# Minibinder mutations at an exposed strand of an rRNA methyltransferase

A phenylalanine projects from a helix beside an exposed β-strand of the target, a ribosomal RNA small subunit methyltransferase from Bacilli. A 63-residue minibinder is modelled against this site.

Target sequence, possibly a single domain of the protein: MSKMYYAETPDAAHDIHDLKVNLLGESFQFYTDAGVFSKKMIDFGSQVLLNSLDLEDGKTLLDVGCGYGPLGISLAKVQGVKVTMIDINSRAIDLAKQNAERNKVDVDIFQSNIYESVTGKFDYVISNPPIRAGKKVVHQVIEEAYDHLNQGGTLTIVIQKNKELLQQRLRWKTFLVMLKW

Starting binder: MEKRKVIILIELPEEEAEELYKEYEKKKGDNEEVEIELFYLGNGRARVELRARNIAIIIKYLN

The two are predicted to dock like this:
């Protein structure tokens, strides 16, 4: 007996989509929210960050602004790090939990405004903040990471620049020149 | 005793990355506390990588 595909179901999330990707040499399948993400590709900043990392098995990692979980989940599965994933957006947290279960990784996932709910320290802190986060949030992620890094620990953060970010930089640069002259 | 490390990965179009790399190298001068590298990623994209052991040093490159 088959279910009618046109029937609306109570368990339907908003515009949830299925993304299959190869990360770190392994296949993953993620639920994504079409209103937030490109339907066909992992965010390029996430790919850039993943390709820059070479982590030690058994070390701890905090994924700040985890979204639907592509960074933390893939690193936990492939590189054997003990991962904690945080995001301020409760819908992102719900997706990340579903995706951790789907990809059979054991990770710690909870809501936090950047580091506000984080009490421990980690060997690695990573972040791919959204372009619209702004300079203040990026600086906060960088500066406050110090208190959440073990001795010898590393913060790795990716900053993507596109047309919108370049326009913001030009306005700030022009403003600063006027003030300093 | 090991310090905390900060690695900033700035991803942008190839031509802009080359300009940013030159700007950062000029700011760096002889300062050995920061390392700057340029990586070509293909498809007209590149990455400028900043590495330092001091967050305050890195912040000035982000302004």
């Amino acid at each position: 007996m088959s279910k009618m595909y046109y029937a609306e179901t109570p368990d339907a999330a908003h515009d949830i989509h299925d993304l299959k990707v190869n990360l770190l040499g392994e296949s993953f399948q993620f639920y994504t929210d079409a209103g937030v993400f490109s339907k066909k590709m992992i965010d390029f900043g996430s790919q850039v960050l993943l390709n820059s990392l070479d982590l030690e098995d058994g070390k701890t990692l905090l994924d700040v602004g985890c979204g639907y979980g592509p960074l933390g989940i893939s690193l936990a599965k492939v590189q054997g790090v003990k991962v904690t994933m945080i995001d301020i957006n409760s819908r992102a947290i719900d997706l990340a939990k579903q995706n951790a279960e789907r990809n059979k990784v054991d990770v710690d996932i909870f809501q936090s405004n950047i580091y506000e709910s984080v009490t421990g320290k980690f060997d690695y802190v990573i972040s791919n903040p959204p372009i619209r986060a702004g300079k203040k949030v990026v600086h906060q992620v960088i500066e406050e990471a110090y208190d959440h890094l073990n001795q010898g620990g590393t913060l790795t953060i990716v900053i993507q620049k596109n047309k919108e970010l370049l326009q913001q930089r030009l306005r700030w640069k022009t403003f600063l020149v006027m003030l300093k002259w | 005793m090991e310090k905390r490390k900060v690695i900033i990965l700035i991803e942008l179009p190839e031509e802009e990355a080359e300009e940013l790399y030159k700007e950062y190298e000029k700011k760096k001068g002889d300062n050995e506390e920061v390392e700057i590298e340029l990586f070509y990623l293909g498809n007209g994209r590149a990455r400028v990588e900043l590495r330092a052991r001091n967050i305050a040093i890195i912040i000035k490159y982000l302004n």

That phenylalanine is F44. The binder's first strand, from K5 to E11, forms backbone hydrogen bonds with target residues G153 to K161. Binder I7, L9 and E11 lie on the F44 face of the shared sheet, while V6, I8 and I10 point the other way.

All structures and binding effects here are computed, and however reasonable they look, none has been measured. Each mutant is made from and compared with the parent sequence, meaning the best design up to that point. Mutations always refer to the binder.

## 1. E2L+L9F+R47P

E2L+L9F+R47P ranks lower than the parent sequence and has no reliable bound model. In the parent, binder L9 rests on target T156 and V158, binder R47 meets target V48, and binder E2 is peripheral. Phenylalanine may crowd position 9, while proline, lacking a backbone NH, may disrupt the binder's third strand.

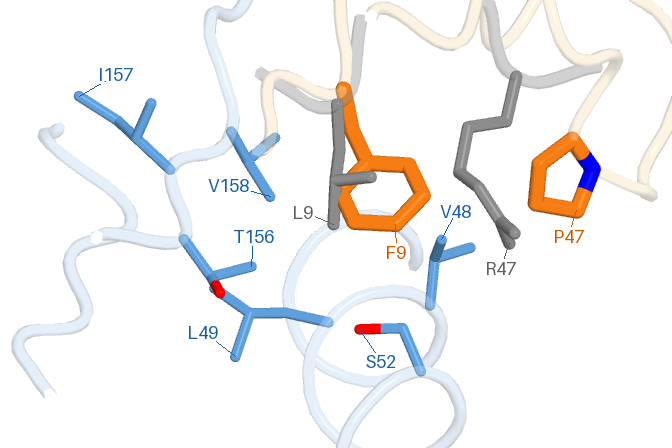
L9F and R47P near target V48, T156 and V158, with old side chains in gray, new ones in orange and target residues in blue. Dashes in these pictures mark polar contacts in a single prediction; the text goes by what most predictions agree on, which may be fewer bonds.

## 2. I8E+L9H

Computed binding drops sharply with I8E+L9H. Binder I8 normally lies against target I157 and I159, so these mutations put polar groups into greasy surroundings on both faces of the paired strand. The cost of stripping water from them may be why no dependable pose emerges.

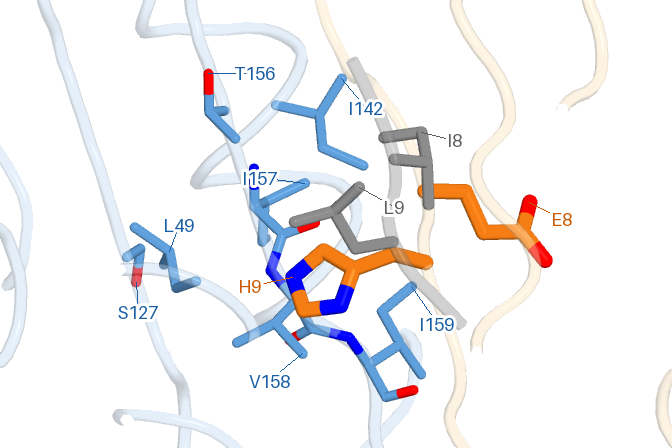
I8E and L9H overlaid on the parent pose, near target I142 and T156 to I159.

## 3. E2N+I8Y+L62G

The calculation strongly disfavors E2N+I8Y+L62G and cannot place it with confidence. Binder E2 and L62 contribute little contact in the parent, which suggests that tyrosine fits poorly against target I157 and I159. Glycine could also loosen the end of the binder's second helix.

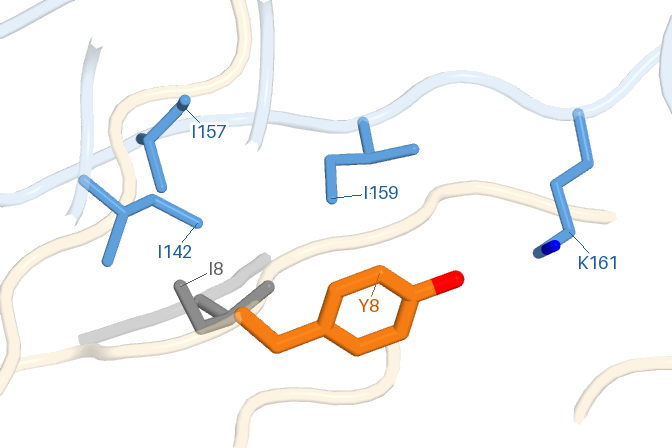
I8Y overlaid on the parent pose, beside target I142, I157 and I159.

## 4. I7L+L62D

I7L+L62D is predicted to bind worse. Binder L7 keeps the backbone bonds to target L155 and I157 and still touches T156, but gives up T154. Binder L9 loses target T156, binder L41 loses target F44, and binder I10 gains target L176, while the new aspartate only grazes target T174. Isoleucine branches at its β-carbon, a shape that favors strands, so leucine may support this segment less well.

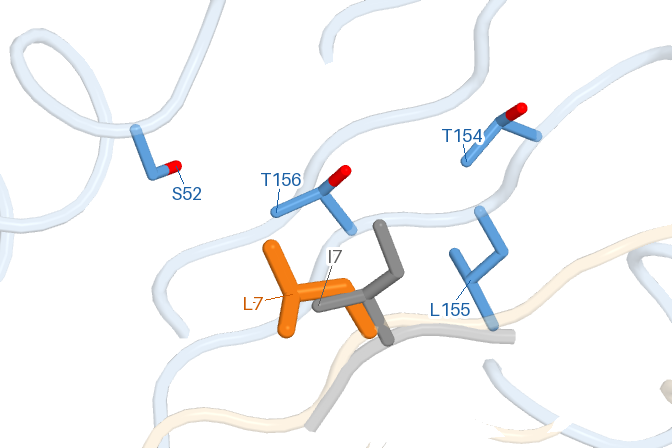
I7L beside target S52, T154, L155 and T156.

## 5. K3R+I7M

K3R+I7M ranks below the parent sequence, and its placement is uncertain. Binder K3 only brushes target G152 and G153, and arginine preserves its charge. The likelier cause is flexible methionine replacing the branched side chain that covers target T154 and T156.

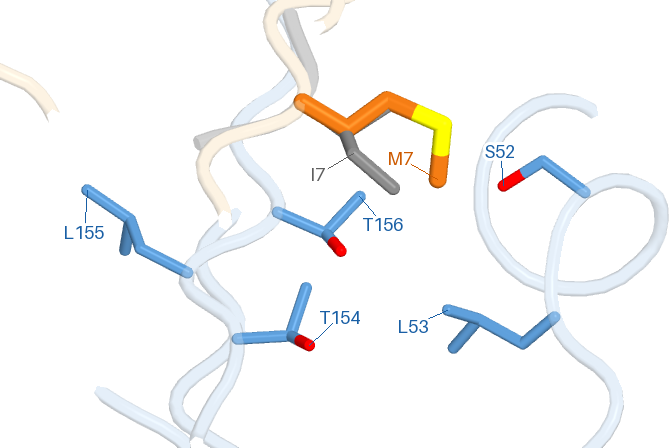
I7M near target S52, L53, T154 and T156.

## 6. K3M+R45K

With K3M+R45K, computed binding goes down and no trustworthy pose is found. Binder K3 sits in the opening loop, and binder R45, on the third strand, hardly reaches target K161. Such faint contacts do not explain the result.

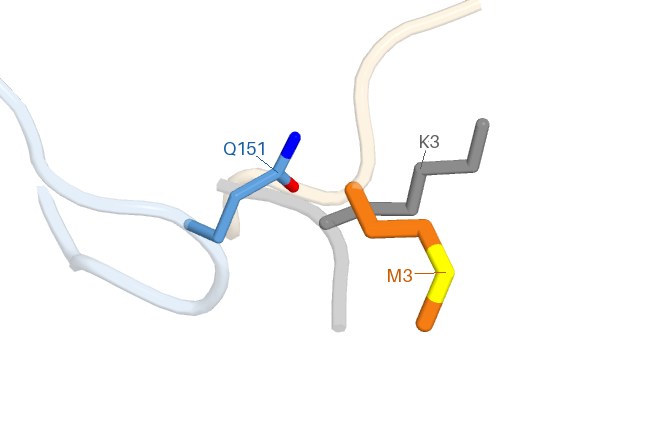
K3M beside target Q151.

## 7. E11K+L12K+E23D

E11K+L12K+E23D ranks far lower, with no convincing complex. In the parent, binder E11 touches target F44 and Q160, binder L12 leans on target K161, and binder E23 makes no lasting contact. Adjacent lysines at the end of the paired strand plausibly repel target K161.

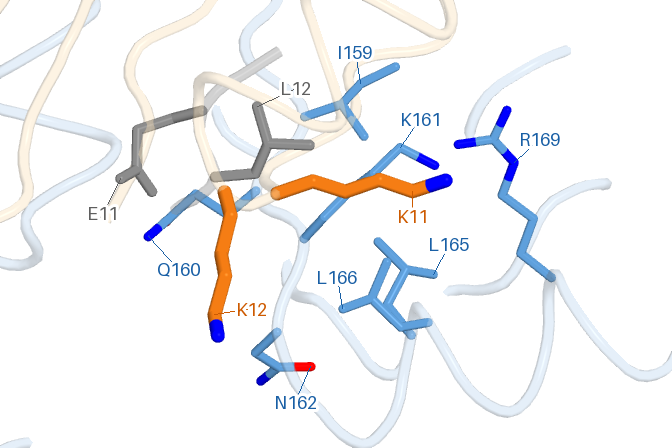
E11K and L12K overlaid on the parent pose, near target Q160, K161 and R169.

## 8. V6I+L9I

V6I+L9I is predicted to bind far better and becomes the parent sequence. Where binder V6 scarcely reaches target L155, the slightly longer I6 settles against both L155 and I142. On the other face, binder I9 exchanges target T156 for V48, keeping V158 and the backbone pairing.

The binder also shifts. Its R4 gains a hydrogen bond to the backbone of target Y146, its E16 forms a salt bridge with target K161, and its L20 meets target L176. Binder I8 and L12 lose target I159 and K161, respectively. Fuller hydrophobic packing by strand-friendly residues is a reasonable explanation, though neither mutation is tested alone.

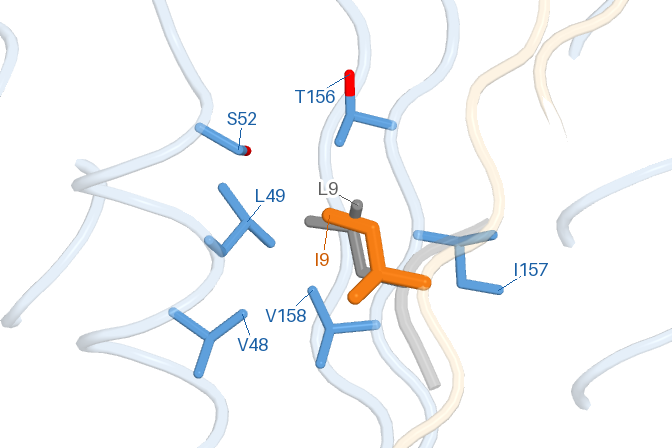
L9I among target V48, T156, I157 and V158.

## 9. E2D+I9Y+L50H

Computed binding falls steeply for E2D+I9Y+L50H, leaving the pose unresolved. Tyrosine is probably too bulky for the place binder I9 fills against target V48 and V158. Histidine also puts a polar ring where binder L50 meets target W181, and aspartate shortens the side chain touching target G152.

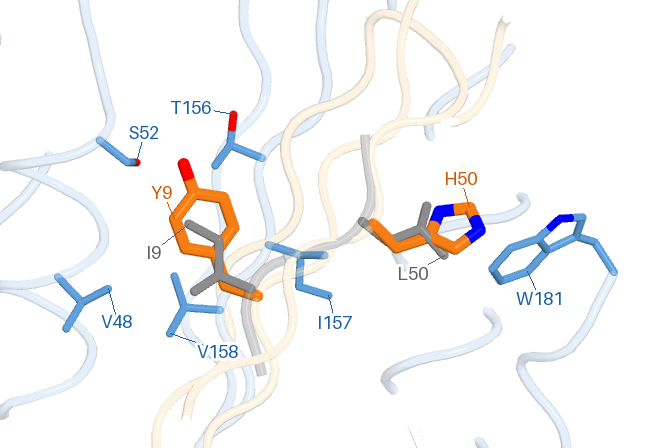
I9Y and L50H overlaid on the parent pose, near target V48, V158 and W181.

## 10. K5G+E11L+L62I

K5G+E11L+L62I is heavily disfavored by the calculation. Binder G5 keeps its strand pairing but loses the lysine's contact with target T154 and its hydrogen bond to target G152. Binder L11 adds target V48 and V158 but drops the backbone bond to K161. Binder residue 62 leaves target H139, I142 and E143 for L176.

As the pose moves, some peripheral contacts form, but binder I6 loses target I142, binder I9 loses target V48, and the E16 salt bridge from the binder breaks. Glycine may make the strand too flexible, although the three effects cannot be separated.

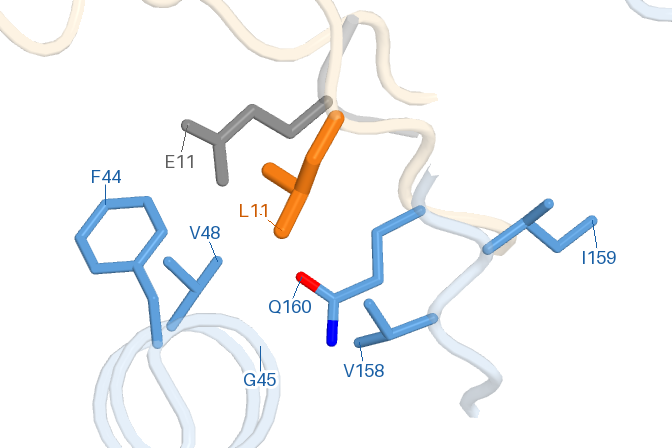
E11L near target F44, V48, V158 and Q160.

## 11. I9L+E11L+I59F

I9L+E11L+I59F ranks higher and takes over as the parent sequence, retaining V6I. Binder position 9 returns to leucine and to target T156 and V158. Binder L11 contacts target F44, V48, V158 and Q160, this time keeping the backbone bond to K161. Leucine seems a better match than glutamate for this largely nonpolar patch, which hints that the accompanying mutations are the trouble in mutant 10.

On the binder's second helix, F59 spreads over target H139, I142 and E143, whereas isoleucine touches E143 and Y146. In the adjusted pose, binder E2 bonds to the backbone of target G152, binder I8 trades target I157 for I142 and I159, and binder I6 loses its packing. The gain belongs to the combination.

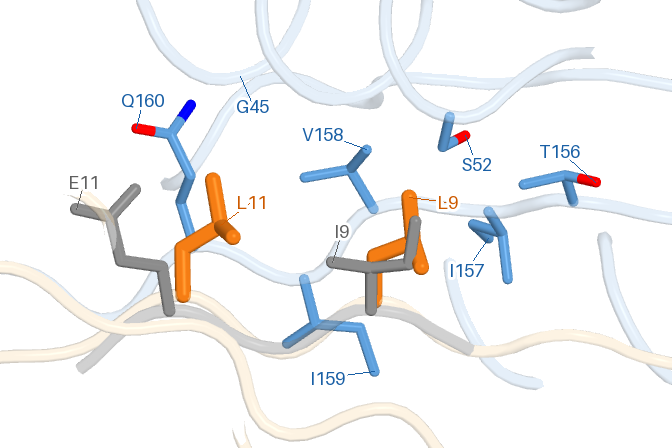
E11L and I9L near target G45, T156, V158 and Q160.

## 12. R4M+I8T

R4M+I8T is predicted to bind much worse. Methionine still lies against target Y146 and L149 but cannot reproduce arginine's hydrogen bonds to their backbones. Binder I8 packs against target I142 and I159, whereas the smaller, polar threonine only skims I157 and I159. The pose shifts, and binder I55 also loses target I142. Either mutation could contribute.

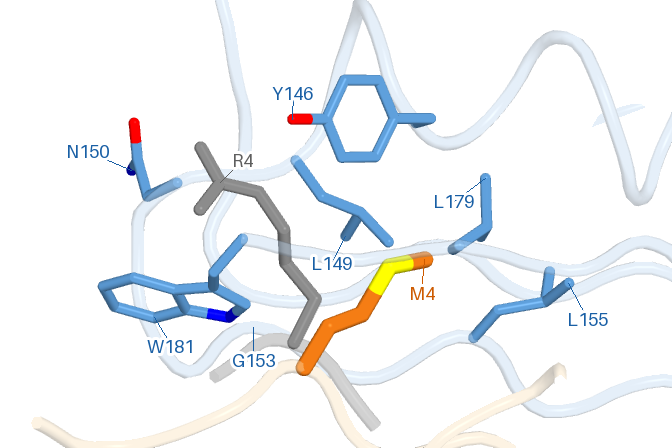
R4M beside target Y146, L149 and N150.

## 13. L41V+R45A

L41V+R45A ranks far below the parent sequence. Both shortened side chains, on the binder's second and third strands, still touch target F44, and the valine adds target V48. The contacts therefore leave the drop unexplained, though smaller residues might cover the aromatic ring less fully.

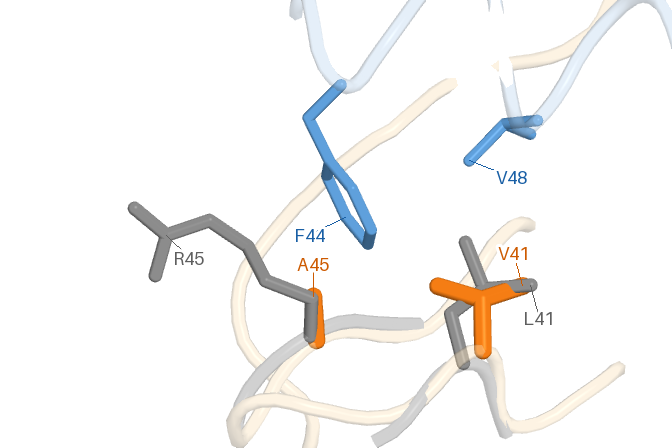
L41V and R45A near target F44 and V48, with the parent overlaid on the mutant pose.

## 14. E2D+R4Q+L11F

E2D+R4Q+L11F brings a large fall in computed binding. Binder residues 2 and 4 lose their hydrogen bonds to the target, and binder K5 and I7 unpair from target L155. Binder F11 keeps only target V48 from the leucine's patch and bonds to the backbone of target T174, while binder I6 and I8 move onto target L179 and V177. An oversized ring, a loosened loop or both may displace the strand.

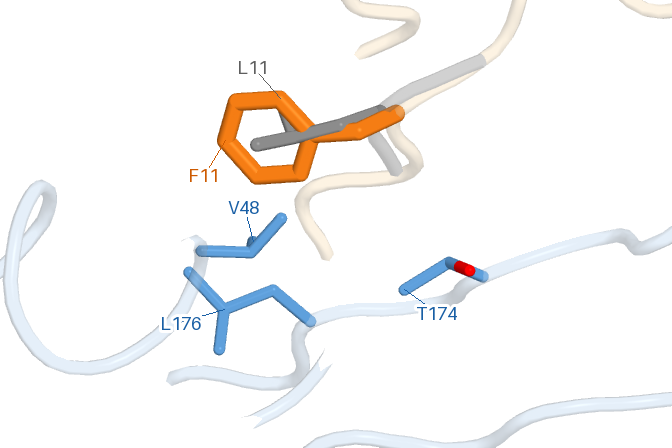
L11F near target V48, T174 and L176, with the parent overlaid on the mutant pose.

## 15. R4P+I7T+K27R

R4P+I7T+K27R ranks about level with the parent sequence and is not carried forward. Binder P4 stays against target Y146 and L149, with a backbone hydrogen bond to Y146. Binder T7 loses target T154 but keeps T156 and the strand pairing, perhaps because threonine is β-branched like isoleucine. Binder residue 27 remains off the interface. New contacts, including a salt bridge from binder E16 to target K161, may offset the lost backbone bond between binder L11 and that lysine.

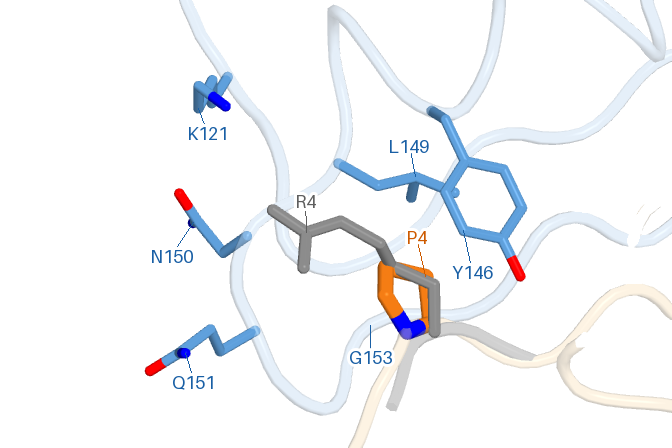
R4P near target K121, Y146 and L149.

## 16. M1T+E16W+L62E

The calculation strongly disfavors M1T+E16W+L62E and yields no reliable pose. In the parent, binder M1 touches target Q151, binder E16 has no stable partner, and binder L62 rests on target I159. A charge against that hydrophobic residue is a plausible cause, though the other mutations may add to it.

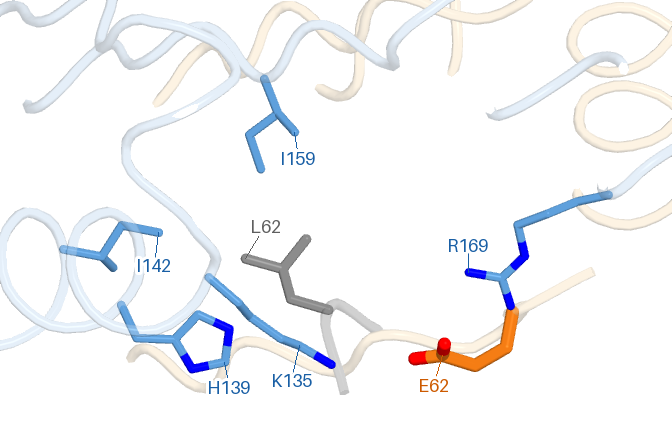
L62E overlaid on the parent pose, near target H139, I142 and I159.

## 17. I7Y+L9H+L11W

I7Y+L9H+L11W is predicted to bind far worse, and its position on the target is undetermined. Rings replace the aliphatic row that runs from target T154 past V158 to F44. They probably keep the backbones too far apart to pair.

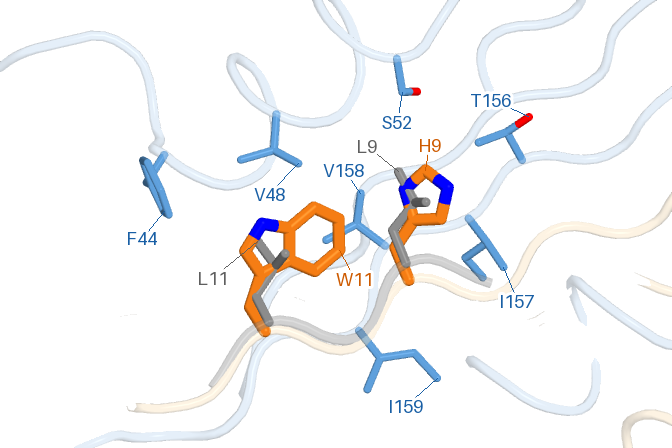
L9H and L11W overlaid on the parent pose, near target F44, V48, T156 and V158.

## What the target wants from a binder

Mutant 11 is the best design overall. It differs from the start by V6I+E11L+I59F, ranks far higher and has a confidently predicted interface.

Final binder: MEKRKIIILILLPEEEAEELYKEYEKKKGDNEEVEIELFYLGNGRARVELRARNIAIIFKYLN

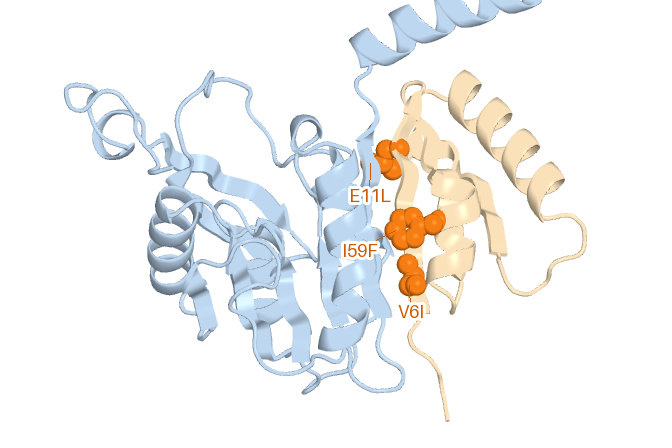
The final complex, with the target in pale blue, the binder in pale orange and the side chains changed by V6I+E11L+I59F as orange spheres.

The predictions favor a binder strand paired with target G153 to K161 and lined with medium-sized aliphatic side chains. Binder position 7 does best with a β-branched residue over target T156, position 9 with leucine or isoleucine against target V158, and position 11, in the best combination, with leucine beside target F44 and V48. On the opposite face, the favored design has isoleucines at binder positions 6 and 8, and binder I8, I55, F59 and L62 cover the surface around target I142 and I159.

At the edges, the predictions favor a residue at binder position 4 that both packs and hydrogen bonds at target Y146, as arginine and proline do, and they favor keeping binder L41 and R45 beside target F44. They disfavor mutants with rings at binder positions 7, 8, 9 or 11, polar residues at 8, lysines at 11 and 12, glycine or proline substituted into strands, or acidic residues at 62. Every mutant combines several mutations, so each of these preferences is an inference.